# A nanobody on the helices and loops of a bacterial transcriptional regulator

The surface this nanobody covers centres on a glycine-containing loop, with helices around it and an acidic stretch to one side. It belongs to a transcriptional regulator from Gammaproteobacteria, and the sequence may represent just one domain. All structures and binding changes described here come from computer prediction, not laboratory measurement.

Target sequence: MTQSVQQQRISKALKKVWKGLTVQQRGEAATAAGTSVEYLRQVLACGRSPGAPMAKSIEKALGGQVTRQQLRPDIFDGDFEPAAPKAQAKEGAK

Starting nanobody: QVQLVESGGGVVQAGGSLRLSCAASGSTSNILSMAWYRQAPGNVRRLVAAIRTSDGLTNYEDSVRGRFTISRDNAENTVSLQMNSLKPEDTAIYYCNVWYFDGSSGSFSDSWGQGTQVTVSS

Residues are numbered sequentially along each chain, not by an antibody scheme.

All of the binder's recognition loops (CDRs) take part in the starting model. S33 in CDR1 and N59 in CDR2 hydrogen-bond to the backbone of the target's central loop, G63 to Q65, while W99 and F108 in CDR3 rest against helices. The framework contributes too: binder D62 forms a salt bridge with target R9, and binder V44 and R46 reach the acidic stretch at target E81 and G78, respectively. This design is the first running best.

## CDR2 beside target Q65 and G20

The first candidate combines I51L and T58Y in CDR2, where both original residues only graze target Q65. It ranks far worse than the running best, and the model cannot place it reliably. Isoleucine and threonine branch close to the backbone and favor extended strands, so replacing them may alter the support for CDR2, though neither edit is tested alone.

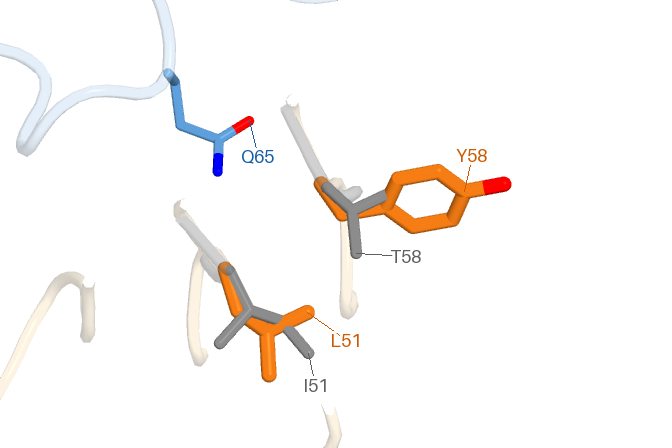
I51L and T58Y near target Q65, overlaid on the earlier pose, with old side chains gray, new ones orange and target residues blue. Here and below, any dashes link polar atoms that lie close in one sampled model; only those that persist from model to model count as bonds in the text.

L57R changes a binder leucine that lies against target K16 and V17 and contacts Q65, including through a backbone hydrogen bond. The edit is predicted to diminish binding sharply. No dependable complex emerges, but a positive charge beside K16 is plausibly a poor substitute for a compact hydrophobic contact.

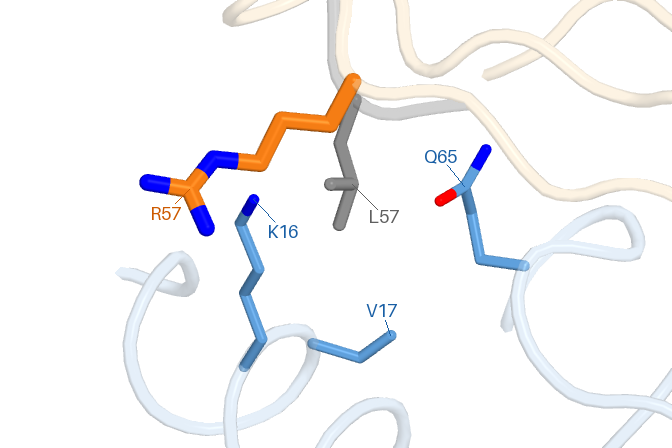
L57R on the earlier pose, with target K16, V17 and Q65.

D55N removes the charge from a CDR2 aspartate that just brushes target G20. Predicted affinity is much lower, and the binding arrangement becomes uncertain. So faint a contact does not explain the loss; the aspartate may instead help shape its own loop.

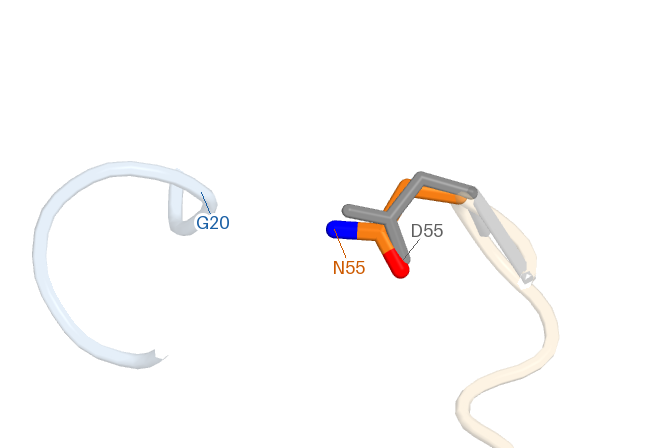
D55N beside target G20, superimposed on the earlier pose.

## CDR3 and CDR2 against the helices

In CDR3, F108L shrinks a side chain whose ring rests on target E28 and A32. The result is a large predicted loss, with no trustworthy placement of the binder. Since leucine is also hydrophobic, the ring's reach or flat shape may be what suits this helical surface.

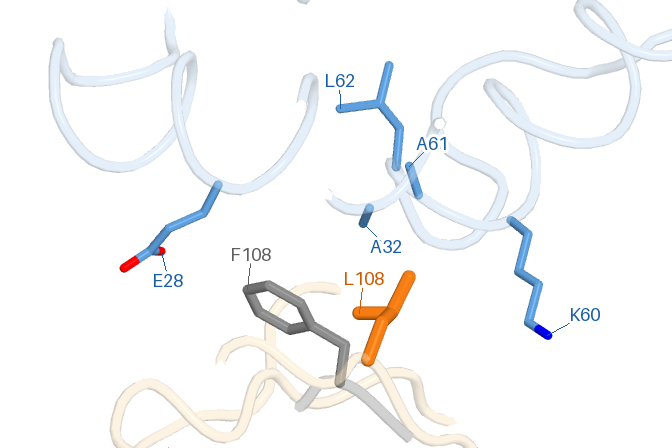
F108L with target E28, A32, K60, A61 and L62.

D55Y puts an aromatic ring in place of the binder aspartate that skims target G20. This candidate is far less likely to bind, by the model, and its contacts cannot be read reliably. Both a similarly sized amide and a large ring fare poorly here, suggesting that the carboxylate itself matters.

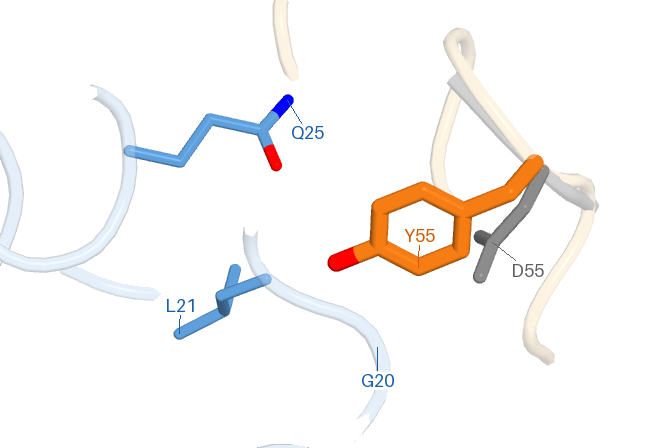
D55Y on the earlier pose, near target G20, L21 and Q25.

L57F and W99M come together. Binder L57 touches target K16, V17 and Q65, while W99 lies across target K60, A61 and G63 and hydrogen-bonds to the A61 backbone. The pair ranks much worse and has no convincing docked position. Phenylalanine could crowd its site, and methionine lacks tryptophan's hydrogen-bond donor, but their effects cannot be separated.

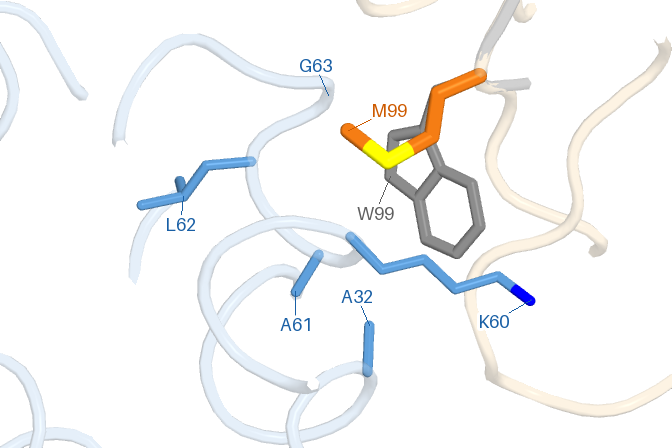
W99M on the earlier pose, with target A32 and K60 to G63.

R52Q shortens a CDR2 arginine that leans on target Q65, and F108A removes the binder's ring from target E28 and A32. Together they bring a steep predicted loss, leaving the complex poorly defined. The leucine result at 108 makes the missing ring a reasonable suspect, without clearing R52Q.

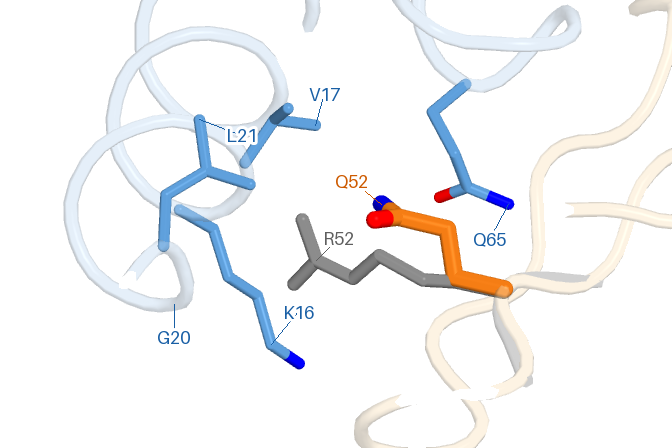
R52Q on the earlier pose, among target K16, V17, G20, L21 and Q65.

Within CDR2, R52L replaces that same arginine against target Q65, and S54N replaces a serine in marginal contact with target Q25. Predicted affinity falls far below that of the running best. The model offers no reliable geometry, so the loss of arginine's long, polar reach is only one possible cause.

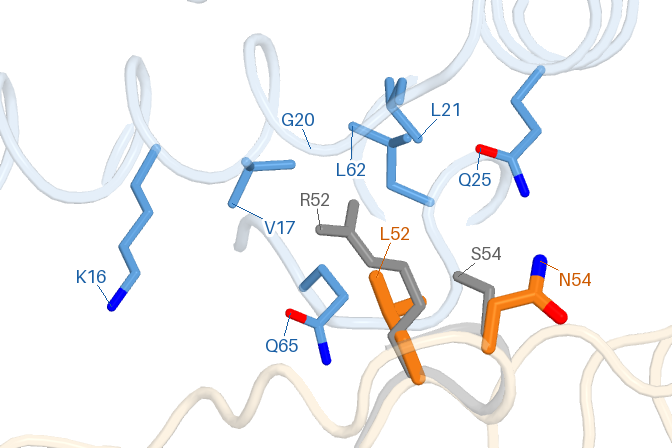
R52L and S54N on the earlier pose, with target residues including V17, G20, Q25 and Q65.

W99N and G103R both alter CDR3, where the tryptophan covers target K60, A61 and G63 and the glycine has no persistent partner. The candidate ranks far worse, and its orientation is unresolved. Asparagine may be too short to fill the tryptophan's place, or losing glycine may restrict how the loop bends.

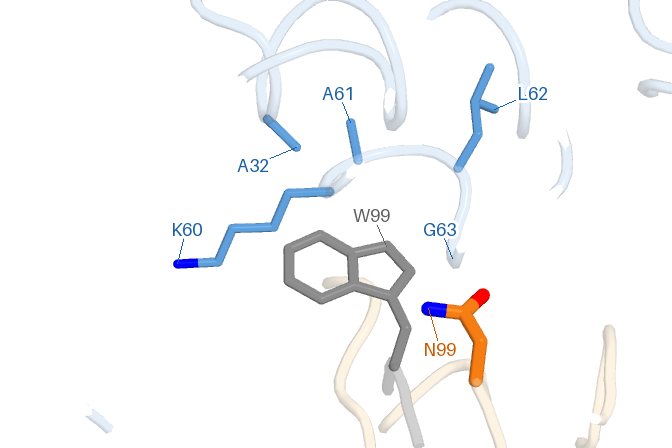
W99N facing target A32 and K60 to G63.

Another candidate pairs W99N with L57N, placing small amides where the binder meets target K60, A61 and G63 on one side and K16, V17 and Q65 on the other. It is predicted to diminish binding greatly. No clear binding mode appears, perhaps because both patches lose nonpolar surface at once.

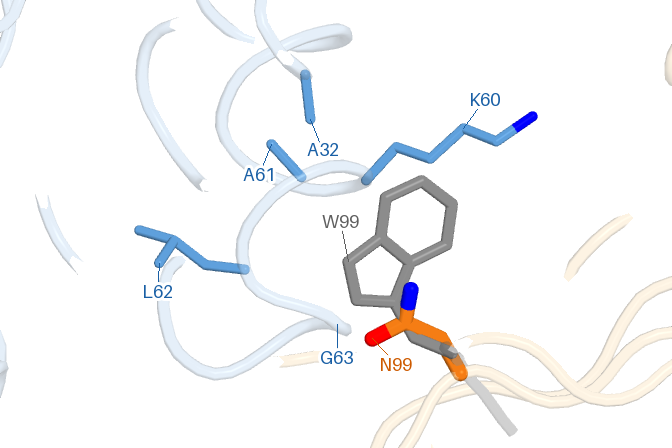
The W99N edit, with target residues including K60, A61 and G63.

## The central loop and its flanks

L57S, on its own, trims the binder leucine beside target K16, V17 and Q65 to a small polar residue. Predicted affinity is far lower, and the model does not settle on a placement. Serine retains the backbone atoms that could bond to Q65, so the loss probably reflects leucine's side-chain packing.

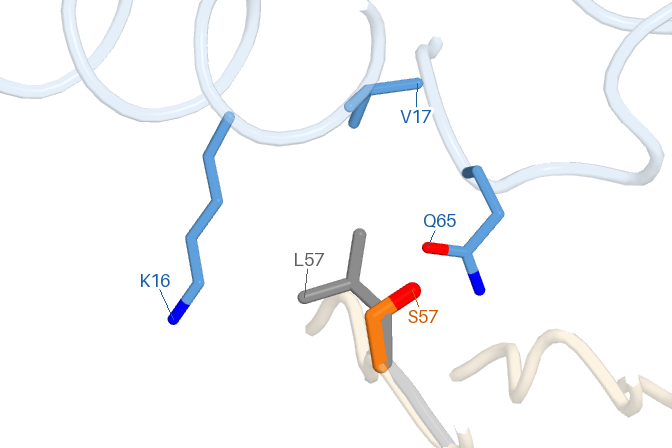
L57S overlaid on the earlier pose, beside target K16, V17 and Q65.

R52F and N59Y introduce aromatic rings into CDR2. Both original residues touch target Q65, and binder N59 also hydrogen-bonds to target Q70 and the backbone of G64 and Q65. The candidate is much less likely to bind, by the model, which finds no credible fit. Tyrosine would probably struggle to reproduce asparagine's close polar network, although R52F may contribute as well.

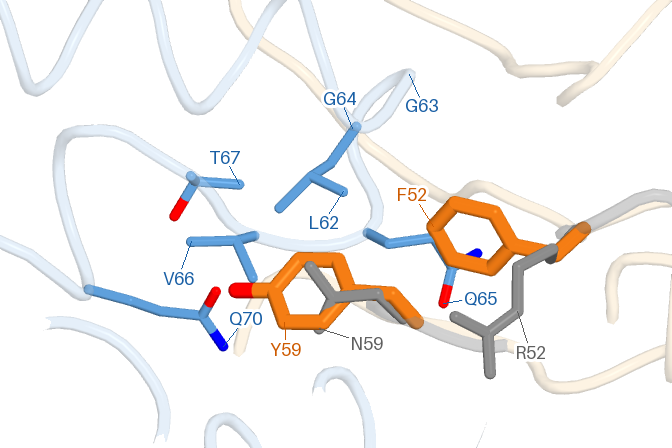
R52F and N59Y on the earlier pose, along target L62 to T67 and Q70.

W99F keeps an aromatic residue at the binder position facing target K60, A61 and G63, while D110N neutralizes a CDR3 aspartate that lightly touches K60. The predicted loss is large, and the new contacts are uncertain. Phenylalanine's ring cannot donate a hydrogen bond to A61, but removing a negative charge near K60 could matter just as much.

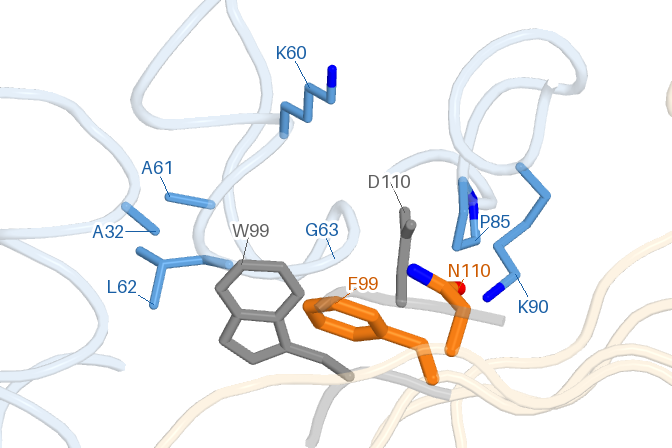
W99F and D110N with target residues including A32, K60, A61 and G63.

L57W enlarges the binder side chain at target K16, V17 and Q65, and F108D replaces the ring on target E28 and A32 with an acid. This combination ranks far worse and yields no well-defined complex. Crowding at 57 and repulsion from E28 are both plausible causes.

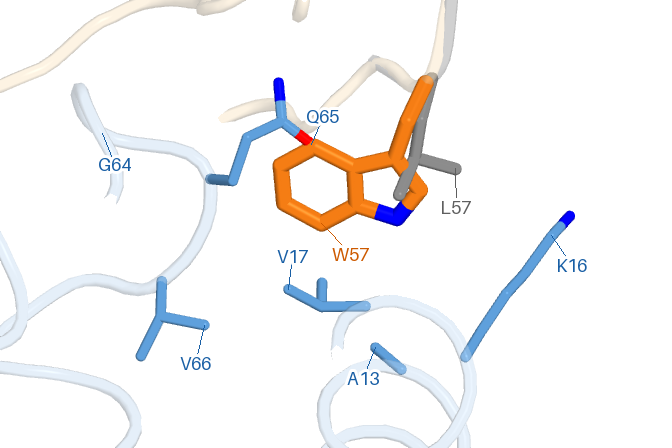
L57W on the earlier pose, with target residues including A13, K16, V17 and Q65.

## CDR3 around target K60 and E28

W99Q exchanges the binder's ring over target K60, A61 and G63 for a flexible amide, and S105R changes a serine with no regular target contact. Predicted affinity is much lower, with the binder's position left in doubt. Lost aromatic packing is a possible reason, though this candidate does not isolate it.

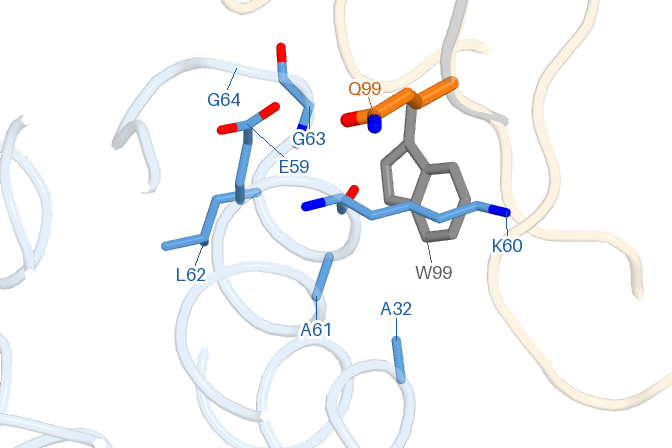
W99Q on the earlier pose, with target A32 and E59 to G64.

W99Y, alone, replaces the tryptophan that contacts target K60, A61 and G63 and bonds to the A61 backbone. The edit is predicted to boost binding and is carried forward in a new running best.

Binder Y99 keeps the hydrogen bond and sits against A61 and G63. Elsewhere, framework N43 gains contact with target D79 and F80, so the smaller ring may let the nanobody seat differently. Of the replacements tried at 99, only tyrosine shares tryptophan's combination of an aromatic ring and a hydrogen-bond donor. That pattern is suggestive, but each of the others came with a second edit.

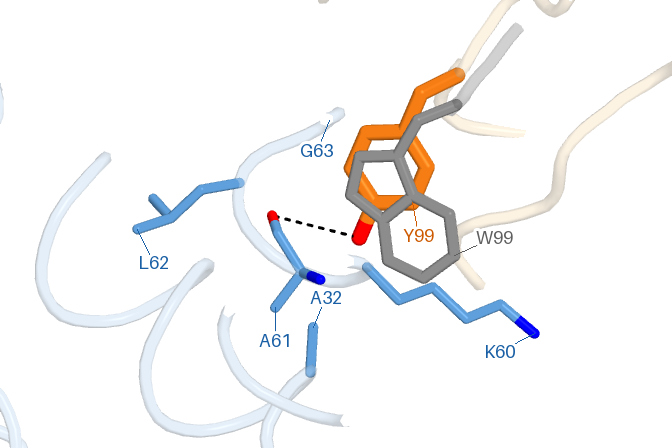
W99Y against target A32 and K60 to G63.

On the Y99 design, F101Q and S105R change CDR3 residues that have no consistent contact with the target. The candidate ranks better and becomes the running best, keeping both edits. Binder Q101 now grazes target E28, and R105 brushes target Q24 and E28. Replacing an unengaged hydrophobic ring or adding positive charge near E28 might help, but such light contacts do not establish a cause.

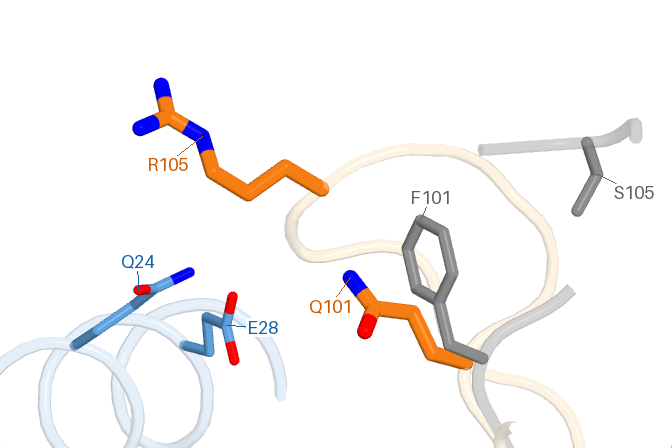
F101Q and S105R near target Q24 and E28, with the old binder overlaid on the new pose.

D110E lengthens the binder aspartate at the edge of target K60 by one carbon. It ranks far worse than the running best and is not kept. Yet E110 forms a salt bridge with K60, and binder R65 no longer sits close to the similarly charged target R9. Both changes look favorable, so the contacts do not explain the predicted loss.

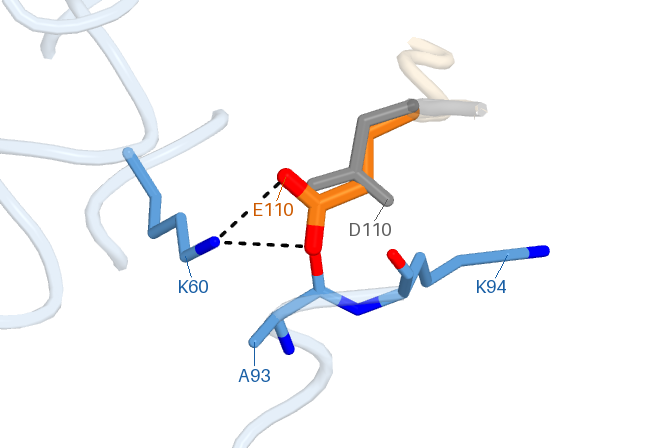
D110E with target K60, A93 and K94.

R105A cuts back the binder arginine that skims target Q24 and E28. Predicted affinity is essentially unchanged, and the running best retains R105. Alanine makes no lasting target contact, suggesting that the arginine's contacts add little. The earlier paired gain may therefore owe more to F101Q, although that edit is never tested with the original S105.

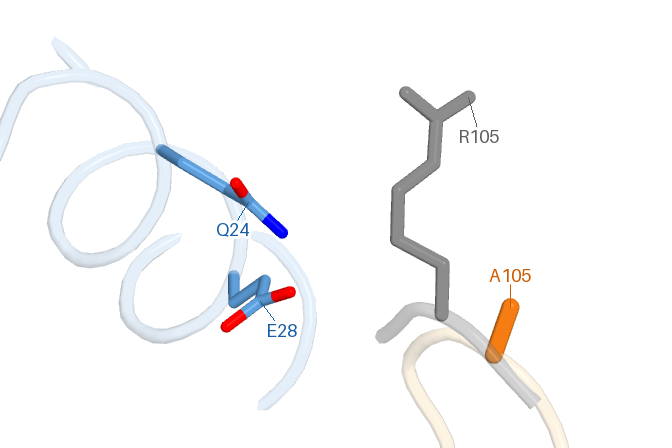
R105A near target Q24 and E28.

## The whole interface

The best design overall carries W99Y, F101Q and S105R. It ranks far better than the starting nanobody, though the model has only moderate confidence in its interface.

Final nanobody: QVQLVESGGGVVQAGGSLRLSCAASGSTSNILSMAWYRQAPGNVRRLVAAIRTSDGLTNYEDSVRGRFTISRDNAENTVSLQMNSLKPEDTAIYYCNVYYQDGSRGSFSDSWGQGTQVTVSS

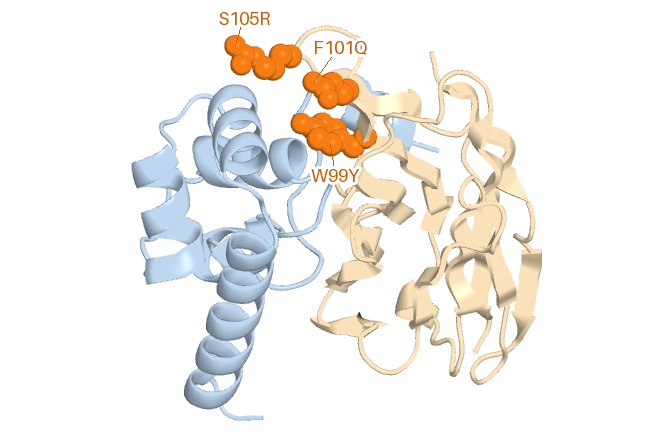
The final complex, with the target pale blue, the binder pale orange and the side chains changed by W99Y, F101Q and S105R as orange spheres.

The predictions favor a binder that hydrogen-bonds to the backbone of the central loop and fits closely against the helices beside it. Binder S33 and N59 supply short polar side chains for target G63 to Q65. Position 57 favors leucine against target K16 and V17, over either arginine or serine. Binder R52 reaches the backbone of target V17 in the final model, although its importance, like that of N59, is tested only in paired edits.

In CDR3, the predictions favor tyrosine at 99, offering a ring and a hydrogen-bond donor to target A61, and phenylalanine at 108 over target E28 and A32. Glutamine is compatible with position 101, while 105 accepts arginine or alanine about equally. Framework N43, V44 and R46 engage the target's acidic stretch, and binder D62 pairs with target R9, but no edit tests these contacts.

By the model, the changes to avoid are shrinking the side chain at 108, making 57 charged or small and polar, and replacing the aspartates at 55 and 110. Those aspartates hardly meet the target, yet even conservative edits to them bring large predicted losses.